The target was a DUF1320 domain-containing protein from Pasteurellaceae, or possibly one domain of it: MYVTIDELTTAFARKTLVQLSNDEPTATEPNLTVLDTAIKVAEERIDAALRSRYTLPLTQVPTLISQHALTLARYWLYARRPETKMPETVKETYTQAVKELEQIANGKLHLGIAESAVEKSNDLLPDNSEYEVRATQRINTDGY

The starting binder was a nanobody, numbered here sequentially along its chain: EVQLVESGGGLVQAGGSLRLSCVASGITIANRVMAWYRQPPGNERDWVATIVGRGTFYADSVKGRFTVSRDNAKNTLYLQMNSLEPEDTATYYCWDFELNIWGQGTLVTVSS

Structure prediction before any mutation:
């Protein structure tokens, strides 16, 4: 588990969660089943990115992973109601979260926790990593 | 250009079964969050099922009757619909979570 319902309701406005998680316009409480589904969808997406490099479930959940889980859960809540306009900030933060998850999956970004015993780190910290990222589009040179 | 194309809809008797397909082009659907939605006549679209990683998630109204799956080799998302009821009559849409794109839909009509 990367994030709880309590963390979700602390991170985002309650009125927004009530509106996004209910089909009835008169609802006054968040639909906890819908919120739990949003969290589970987000967690499964994160696990898909981590599975090749980390033993799951994680024994230590980095703050970055909890932040991505919140971002993805919010995106799903908006997306599940296609008639509700999605704010540009929600889409932008989602896009960045997926980009960072893919960098974790291919070894360009490290979580600072133990990796799977069979996983090789493909992240050698080259001396020219920042400049080379600007000069090339290679997938293994975009970080470190 | 990314496209999702649904097929497999049609007329079916109550209690029957139908399998919908959604063929994706322009993206590889493996490991993506994808979903089925449906729009009953005169109503808004309702969420039906989501597939992500190893997880599948269903609306309460379809649990135990519908199964979402995908075939990565064919780049195709499926919705197996069993024990169909007249209230399942709707246009069914395939949806890609990450790009927020929809297919054109396929009509399912369940007669009593």
């Amino acid at each position: 588990m990367y994030v709880t319902i309590d963390e979700l309701t602390t991170a985002f406005a309650r009125k927004t969660l009530v509106q996004l998680s209910n089909d009835e316009p008169t609802a006054t409480e968040p639909n906890l089943t819908v919120l739990d589904t949003a969290i589970k969808v987000a967690e499964e997406r994160i696990d898909a990115a981590l599975r090749s490099r980390y033993t799951l479930p994680l024994t230590q959940v980095p703050t970055l992973i909890s932040q991505h889980a919140l971002t993805l859960a919010r995106y799903w809540l908006y997306a599940r109601r296609p008639e509700t306009k999605m704010p540009e900030t929600v889409k932008e933060t989602y896009t960045q979260a997926v980009k960072e998850l893919e960098q974790i999956a291919n070894g360009k970004l490290h979580l600072g926790i133990a990796e799977s015993a069979v996983e090789k780190s493909n992240d050698l910290l080259p001396d020219n990593s920042e400049y080379e990222v600007r000069a090339t589009q290679r997938i293994n040179t975009d970080g470190y | 250009e990314v496209q999702l194309v649904e097929s497999g809809g049609g007329l079916v008797q109550a209690g029957g079964s139908l399998r919908l397909s959604c063929v994706a082009s322009g993206i590889t659907i493996a490991n993506r969050v994808m979903a089925w939605y449906r729009q009953p006549p005169g109503n808004e679209r309702d969420w039906v099922a989501t597939i992500v990683g190893r997880g599948t998630f269903y609306a309460d109204s379809v649990k135990g009757r519908f199964t979402v799956s995908r075939d990565n080799a064919k780049n195709t998302l499926y919705l197996q619909m069993n024990s169909l009821e007249p209230e399942d009559t709707a246009t069914y849409y395939c949806w890609d979570f990450e790009l927020n794109i929809w297919g054109q839909g396929t009509l399912v009509t369940v007669s009593s």

The site was mostly helical, with the target's V41, Y75, W76 and Y94 offering nonpolar surface beside charged residues such as E44, R45 and R51. The nanobody met it with all three CDR loops and part of its framework. Every structure and binding effect described here was computed, not measured. Each variant was built on the best design so far, the baseline, and compared with it.

The binder bearing G55->H, in CDR2, was predicted to engage the target far less tightly than the baseline. The glycine had only grazed the target's E44, yet histidine left no reliable binding pose. Perhaps this spot lacked room for a side chain, or needed a backbone shape that glycine adopts easily.

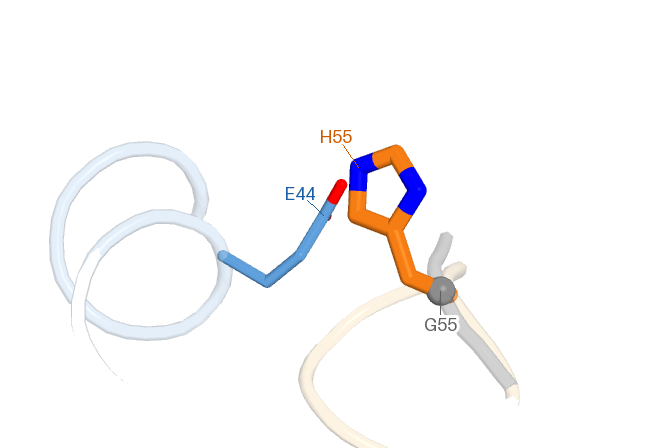
G55->H laid onto the earlier pose near target E44, with the old residue gray, the new one orange and the target blue. Throughout, dashed lines are the polar contacts of just the one model drawn; a bond that most other predictions lack is treated as absent in the text.

R54->K in CDR2, together with N100->I in CDR3, made little difference to predicted binding. Lysine gave up the arginine's packing against the like-charged target R51 and made a backbone hydrogen bond with target E44. Isoleucine lost the asparagine's faint contact with target Y75. The baseline stayed.

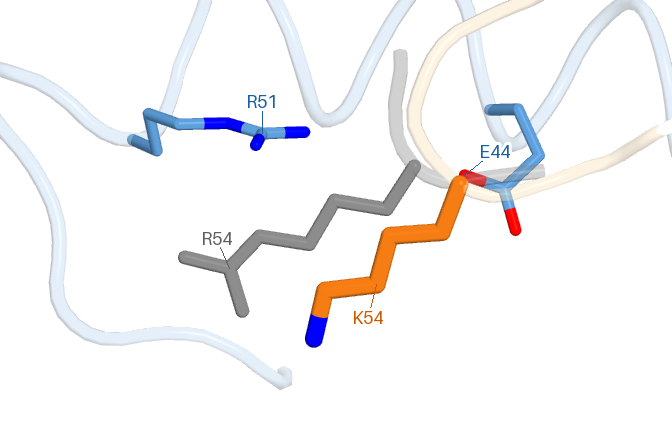
R54->K with target E44 and R51.

The predicted interaction between the target and the F57->G variant suffered badly. This CDR2 phenylalanine had lain across the target's T37, K40, V41 and E44, and without it no dependable pose emerged. The ring likely supplied a broad surface for packing against that helix, which glycine could not replace.

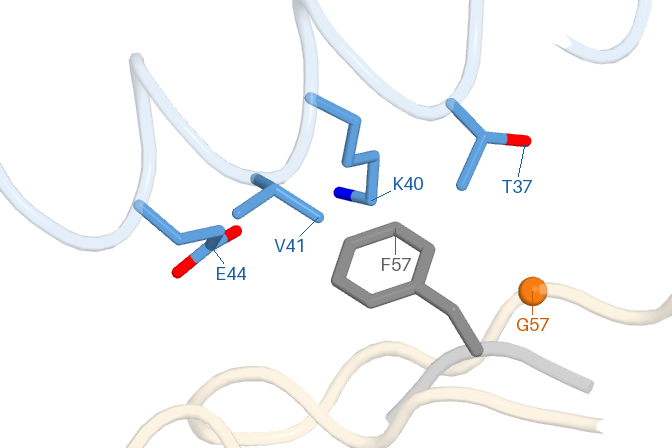
F57->G with target T37, K40, V41 and E44.

With G55->Q, the binder was expected to hold the target much more weakly. Glutamine is more flexible than histidine, but it too left the complex without a trustworthy pose. That pointed to a need for glycine itself, despite its minimal contact with target E44.

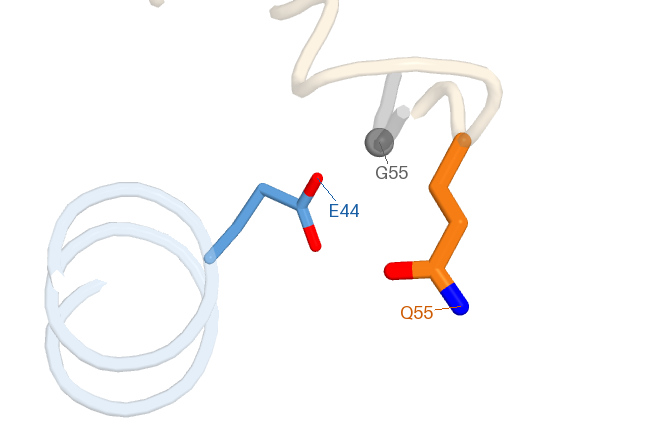
G55->Q beside target E44.

T50->V, in CDR2, left computed binding about where it was, and was not kept. Threonine had packed against the target's V41, whereas valine leaned on target W76. The two side chains are nearly the same shape, so this looked like an even trade of nonpolar contacts.

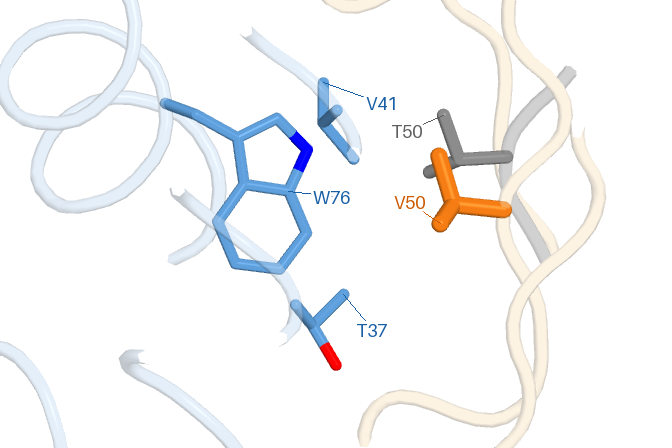
T50->V with target T37, V41 and W76.

The modelled interaction was essentially unaffected in the variant combining T28->S, I29->V and E98->D. The CDR1 positions, 28 and 29, had no lasting target contact before or after. In CDR3, the shorter aspartate preserved the salt bridge to target R45 and replaced packing on target Y94 with hydrogen bonds. Either acid seemed adequate, and the baseline stood.

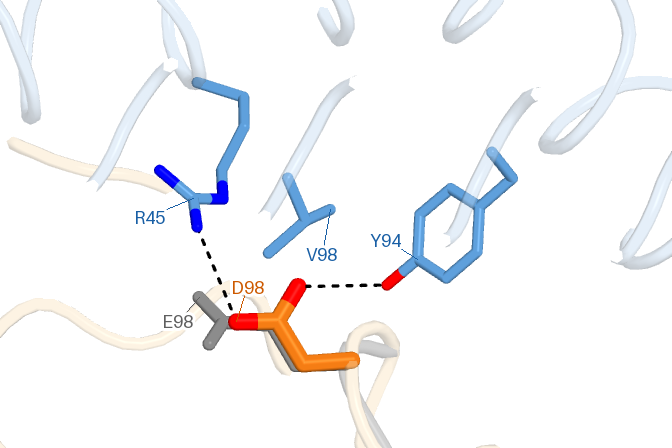
E98->D with target R45, Y94 and V98, the old binder laid onto the new pose.

The binder bearing V33->E and T50->R was predicted to bind far less tightly. V33, in CDR1, had rested against the target's R45, and T50 against its V41; now no convincing pose remained. Glutamate might seem a natural partner for arginine, but burying new charges beside a nonpolar patch can be costly. Either edit could have been responsible.

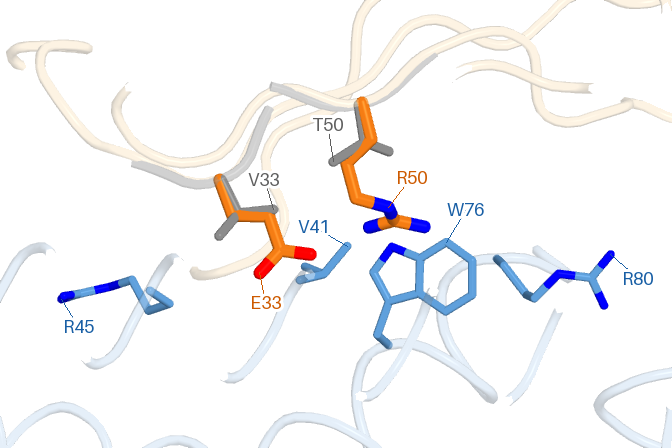
V33->E and T50->R laid onto the earlier pose, with target V41, R45, W76 and R80.

V33->I, W95->F and N100->D together were predicted to improve binding greatly, and all three entered the baseline. Isoleucine kept the contact with target R45 and also reached target V41. In CDR3, phenylalanine gave up the tryptophan's packing on target A79, while D100 formed a salt bridge with target K91. The binder's N31 also settled against target A48. Fuller packing and the new charge pair were plausible contributors, though no edit was tested alone.

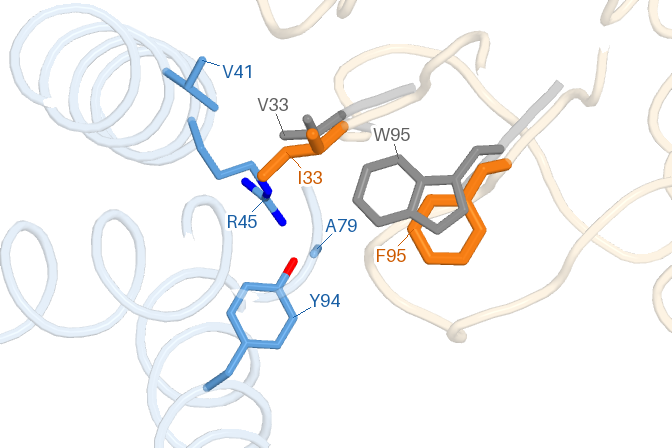
V33->I and W95->F with target V41, R45, A79 and Y94.

The computed interaction suffered heavily in the variant carrying N31->W, T50->V and F57->Y. Tryptophan in CDR1 still packed on target A48. Valine lost a hydrogen bond that T50 made to target W76 in this baseline, and only brushed V41 and W76. Tyrosine kept the packing on target T37, K40 and V41 but lost E44. Those losses may have mattered, although T50->V alone had been harmless in the starting design.

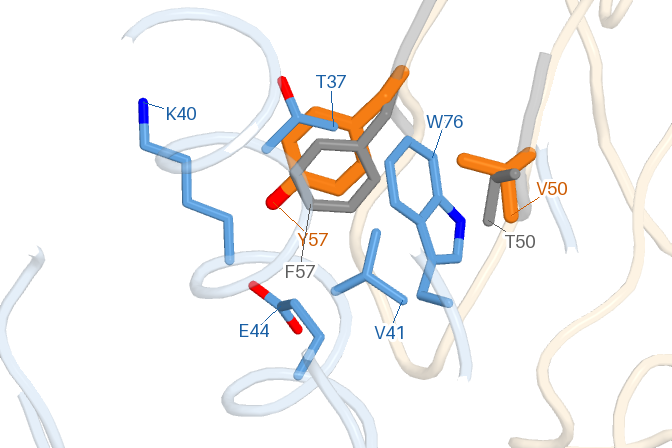
F57->Y and T50->V with target T37, K40, V41, E44 and W76.

A binder with I33->Y, G55->Y and E98->W was expected to engage the target far more weakly. No reliable pose survived. The edits replaced an isoleucine packed on target V41 and R45, the sensitive glycine, and an acid paired with target R45. Losing G55 could have sufficed, so this said little about aromatic rings at the other positions.

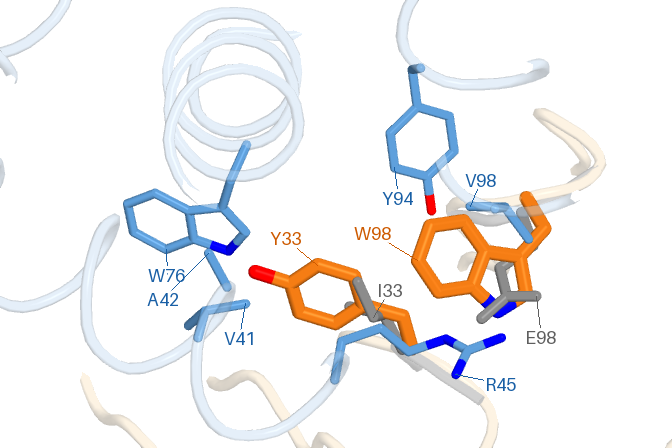
E98->W and I33->Y laid onto the earlier pose, with target V41, A42, R45, W76, Y94 and V98.

G55->D with F97->E was predicted to impair binding severely. F97, in CDR3, had packed against the target's Y75, W76 and A79 and made a backbone hydrogen bond with Y75. The variant had no credible pose. A carboxylate seemed ill suited to that aromatic patch, but the glycine was also gone, which blurred the cause.

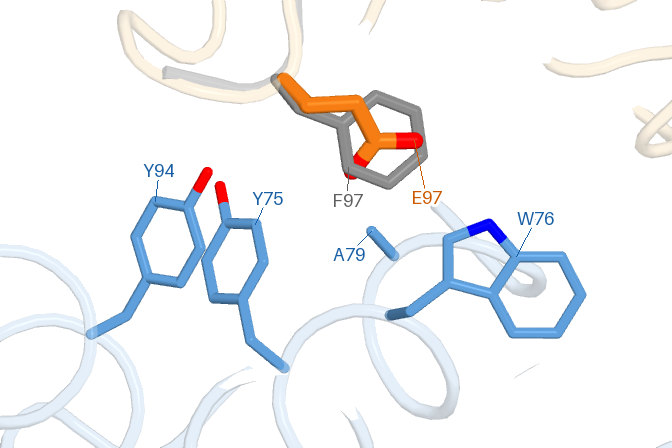
F97->E laid onto the earlier pose, with target Y75, W76, A79 and Y94.

The predicted interaction also suffered greatly with V52->I and F97->S, which again gave no dependable pose. V52, in CDR2, had nestled among the target's V41, E44 and R45. Isoleucine may have crowded that space, serine may have left the target's Y75 and W76 uncovered, or both.

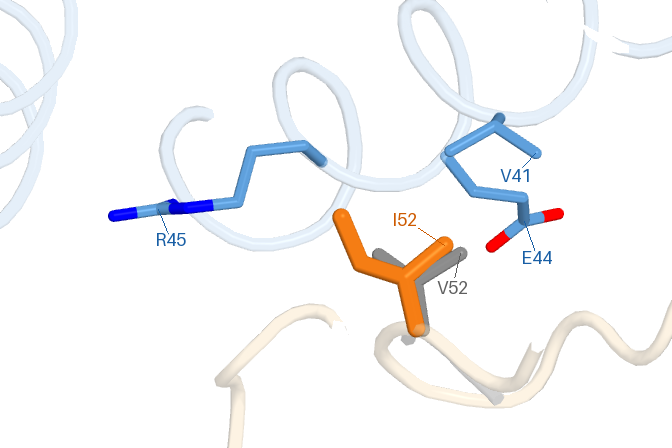
V52->I with target V41, E44 and R45.

The binder bearing G53->P and F57->Y was modelled as binding much less tightly, and it could not be placed with confidence. G53 had lightly touched the target's E44 and A48. Proline restricts the backbone and might have distorted CDR2, while tyrosine added a hydroxyl to the ring lying along target T37 to E44. Their effects could not be separated.

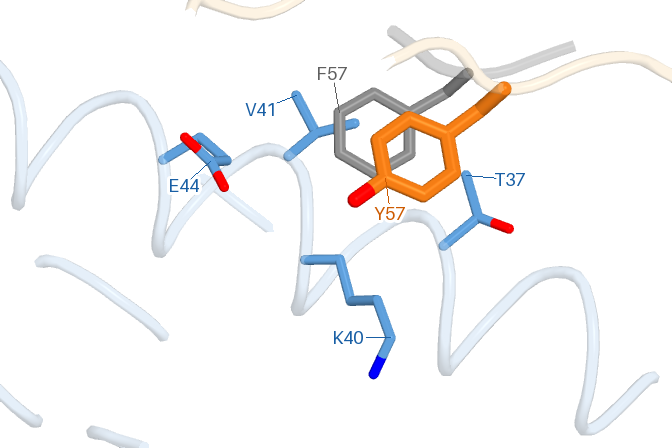
F57->Y with target T37, K40, V41 and E44.

T50->D with G55->I was expected to weaken binding sharply. With no reliable pose, there were no new contacts to inspect. Aspartate put a charge where threonine had packed on target V41 and hydrogen-bonded to W76, and isoleucine put a branched side chain in place of the glycine near target E44.

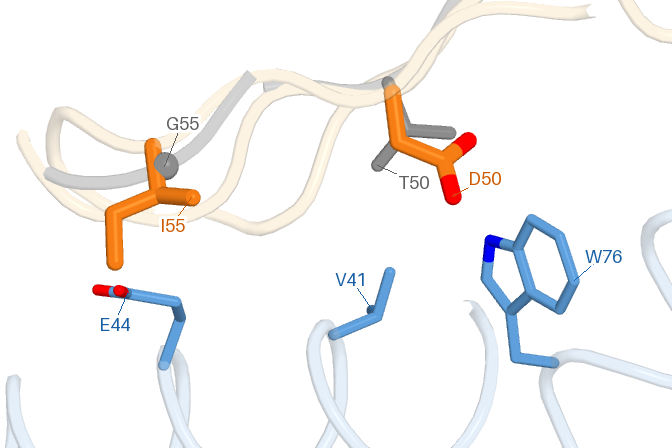
G55->I and T50->D laid onto the earlier pose, with target V41, E44 and W76.

The computed interaction benefited greatly from A30->R and I33->F, and both were carried forward. Position 30, in CDR1, made no sustained target contact either way. Phenylalanine kept the target's V41 and R45 and extended to W76 and Y94, apparently filling the space between helices. Elsewhere, the binder's N31 and T50 lost their packing, while its framework R45 gained a backbone hydrogen bond with target E83. The ring was the likelier source of the gain, though it was not isolated.

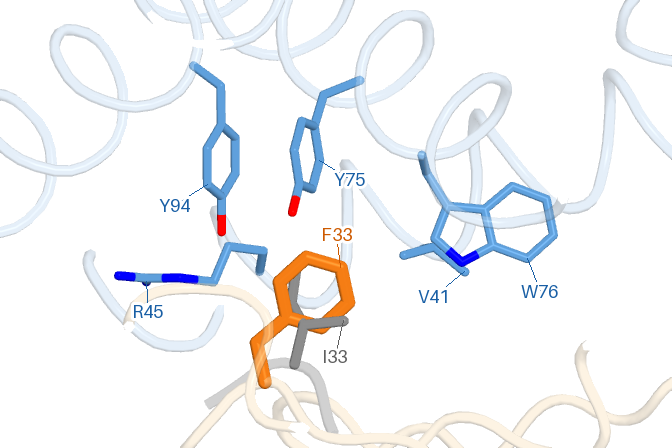
I33->F with target V41, R45, Y75, W76 and Y94.

With F33->P and R54->L, the binder was predicted to engage far less tightly, and no convincing pose was found. Proline removed the ring spanning target V41, R45, W76 and Y94. Leucine replaced an arginine that packed on target R51 and now made a backbone hydrogen bond with target E44. I would suspect the lost ring first, without being able to clear the leucine.

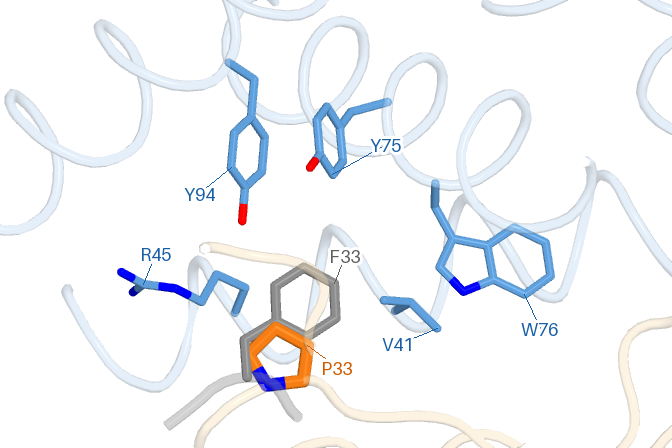
F33->P with target V41, R45, Y75, W76 and Y94.

F97->Y was predicted to improve binding, and it joined the baseline. Tyrosine retained the packing on target Y75, W76 and A79 and the backbone hydrogen bond with Y75, and added a hydrogen bond to W76. The binder's R45 lost its backbone bond with target E83. Since this edit came alone, the gain could be credited to the added hydroxyl, presumably because it found a partner without disturbing the ring.

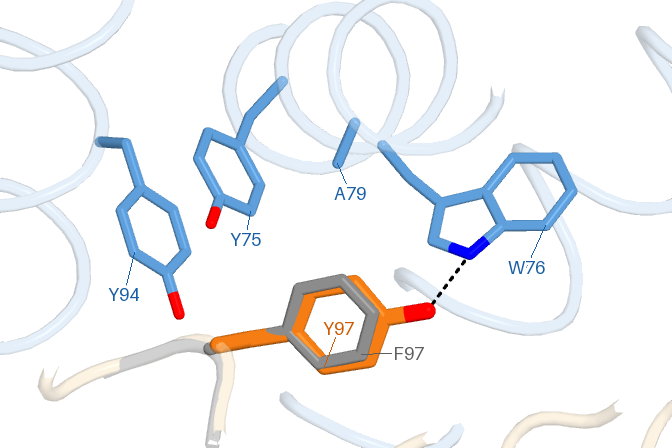
F97->Y with target Y75, W76, A79 and Y94.

The modelled interaction between the target and the R54->W variant was largely unaffected, so arginine stayed. Tryptophan kept the backbone bond with target E44 and the packing on R51, removed the like-charge pairing, and added hydrogen bonds involving target P126 and N128. The binder's V52, meanwhile, lost contact with target V41. The contacts did not clearly explain why so much change yielded no gain.

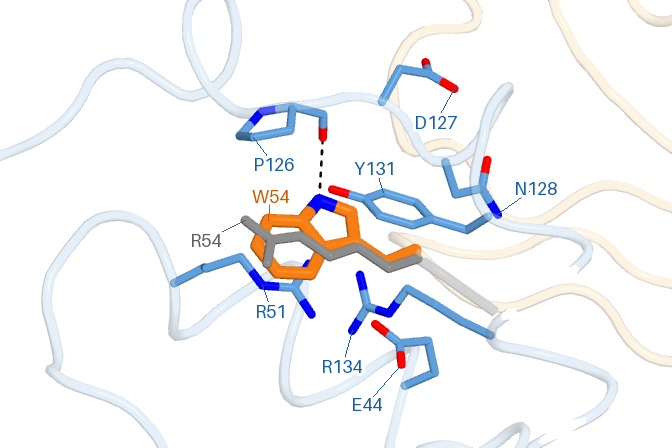
R54->W with target E44, R51, P126, D127, N128, Y131 and R134, the old binder laid onto the new pose.

The best design overall carried A30->R, V33->F, W95->F, F97->Y and N100->D. It had a confidently modelled interface and was predicted to bind far better than the starting nanobody: EVQLVESGGGLVQAGGSLRLSCVASGITIRNRFMAWYRQPPGNERDWVATIVGRGTFYADSVKGRFTVSRDNAKNTLYLQMNSLEPEDTATYYCFDYELDIWGQGTLVTVSS

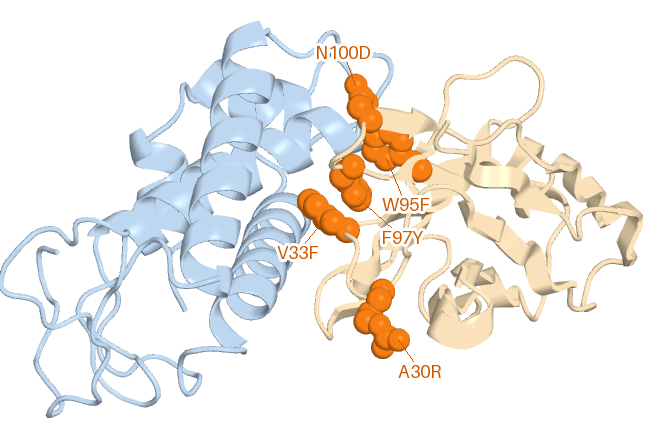
The final complex, target pale blue and binder pale orange, with side chains that differ from the start as orange spheres.

So what did this target want? The predictions favored aromatic rings on its helical face: phenylalanine at binder position 33 between target V41, R45, W76 and Y94, tyrosine at 97 against Y75 and W76, and phenylalanine at 57 along T37 to E44. The favored design also had acids at 98 and 100, facing target R45 and K91, and small side chains at 50 and 52. Its unedited framework residues Y37, W47 and W102 covered the target's W76 to P82 region. Position 54 tolerated arginine, lysine or tryptophan.

The predictions argued most clearly against replacing the binder's G55 or stripping the ring from 57. Charges at 33, 50 or 97, serine at 97, prolines at 33 or 53, and tyrosine at 57 also appeared only in variants with much weaker predicted binding, but always alongside other edits, so those warnings were less certain.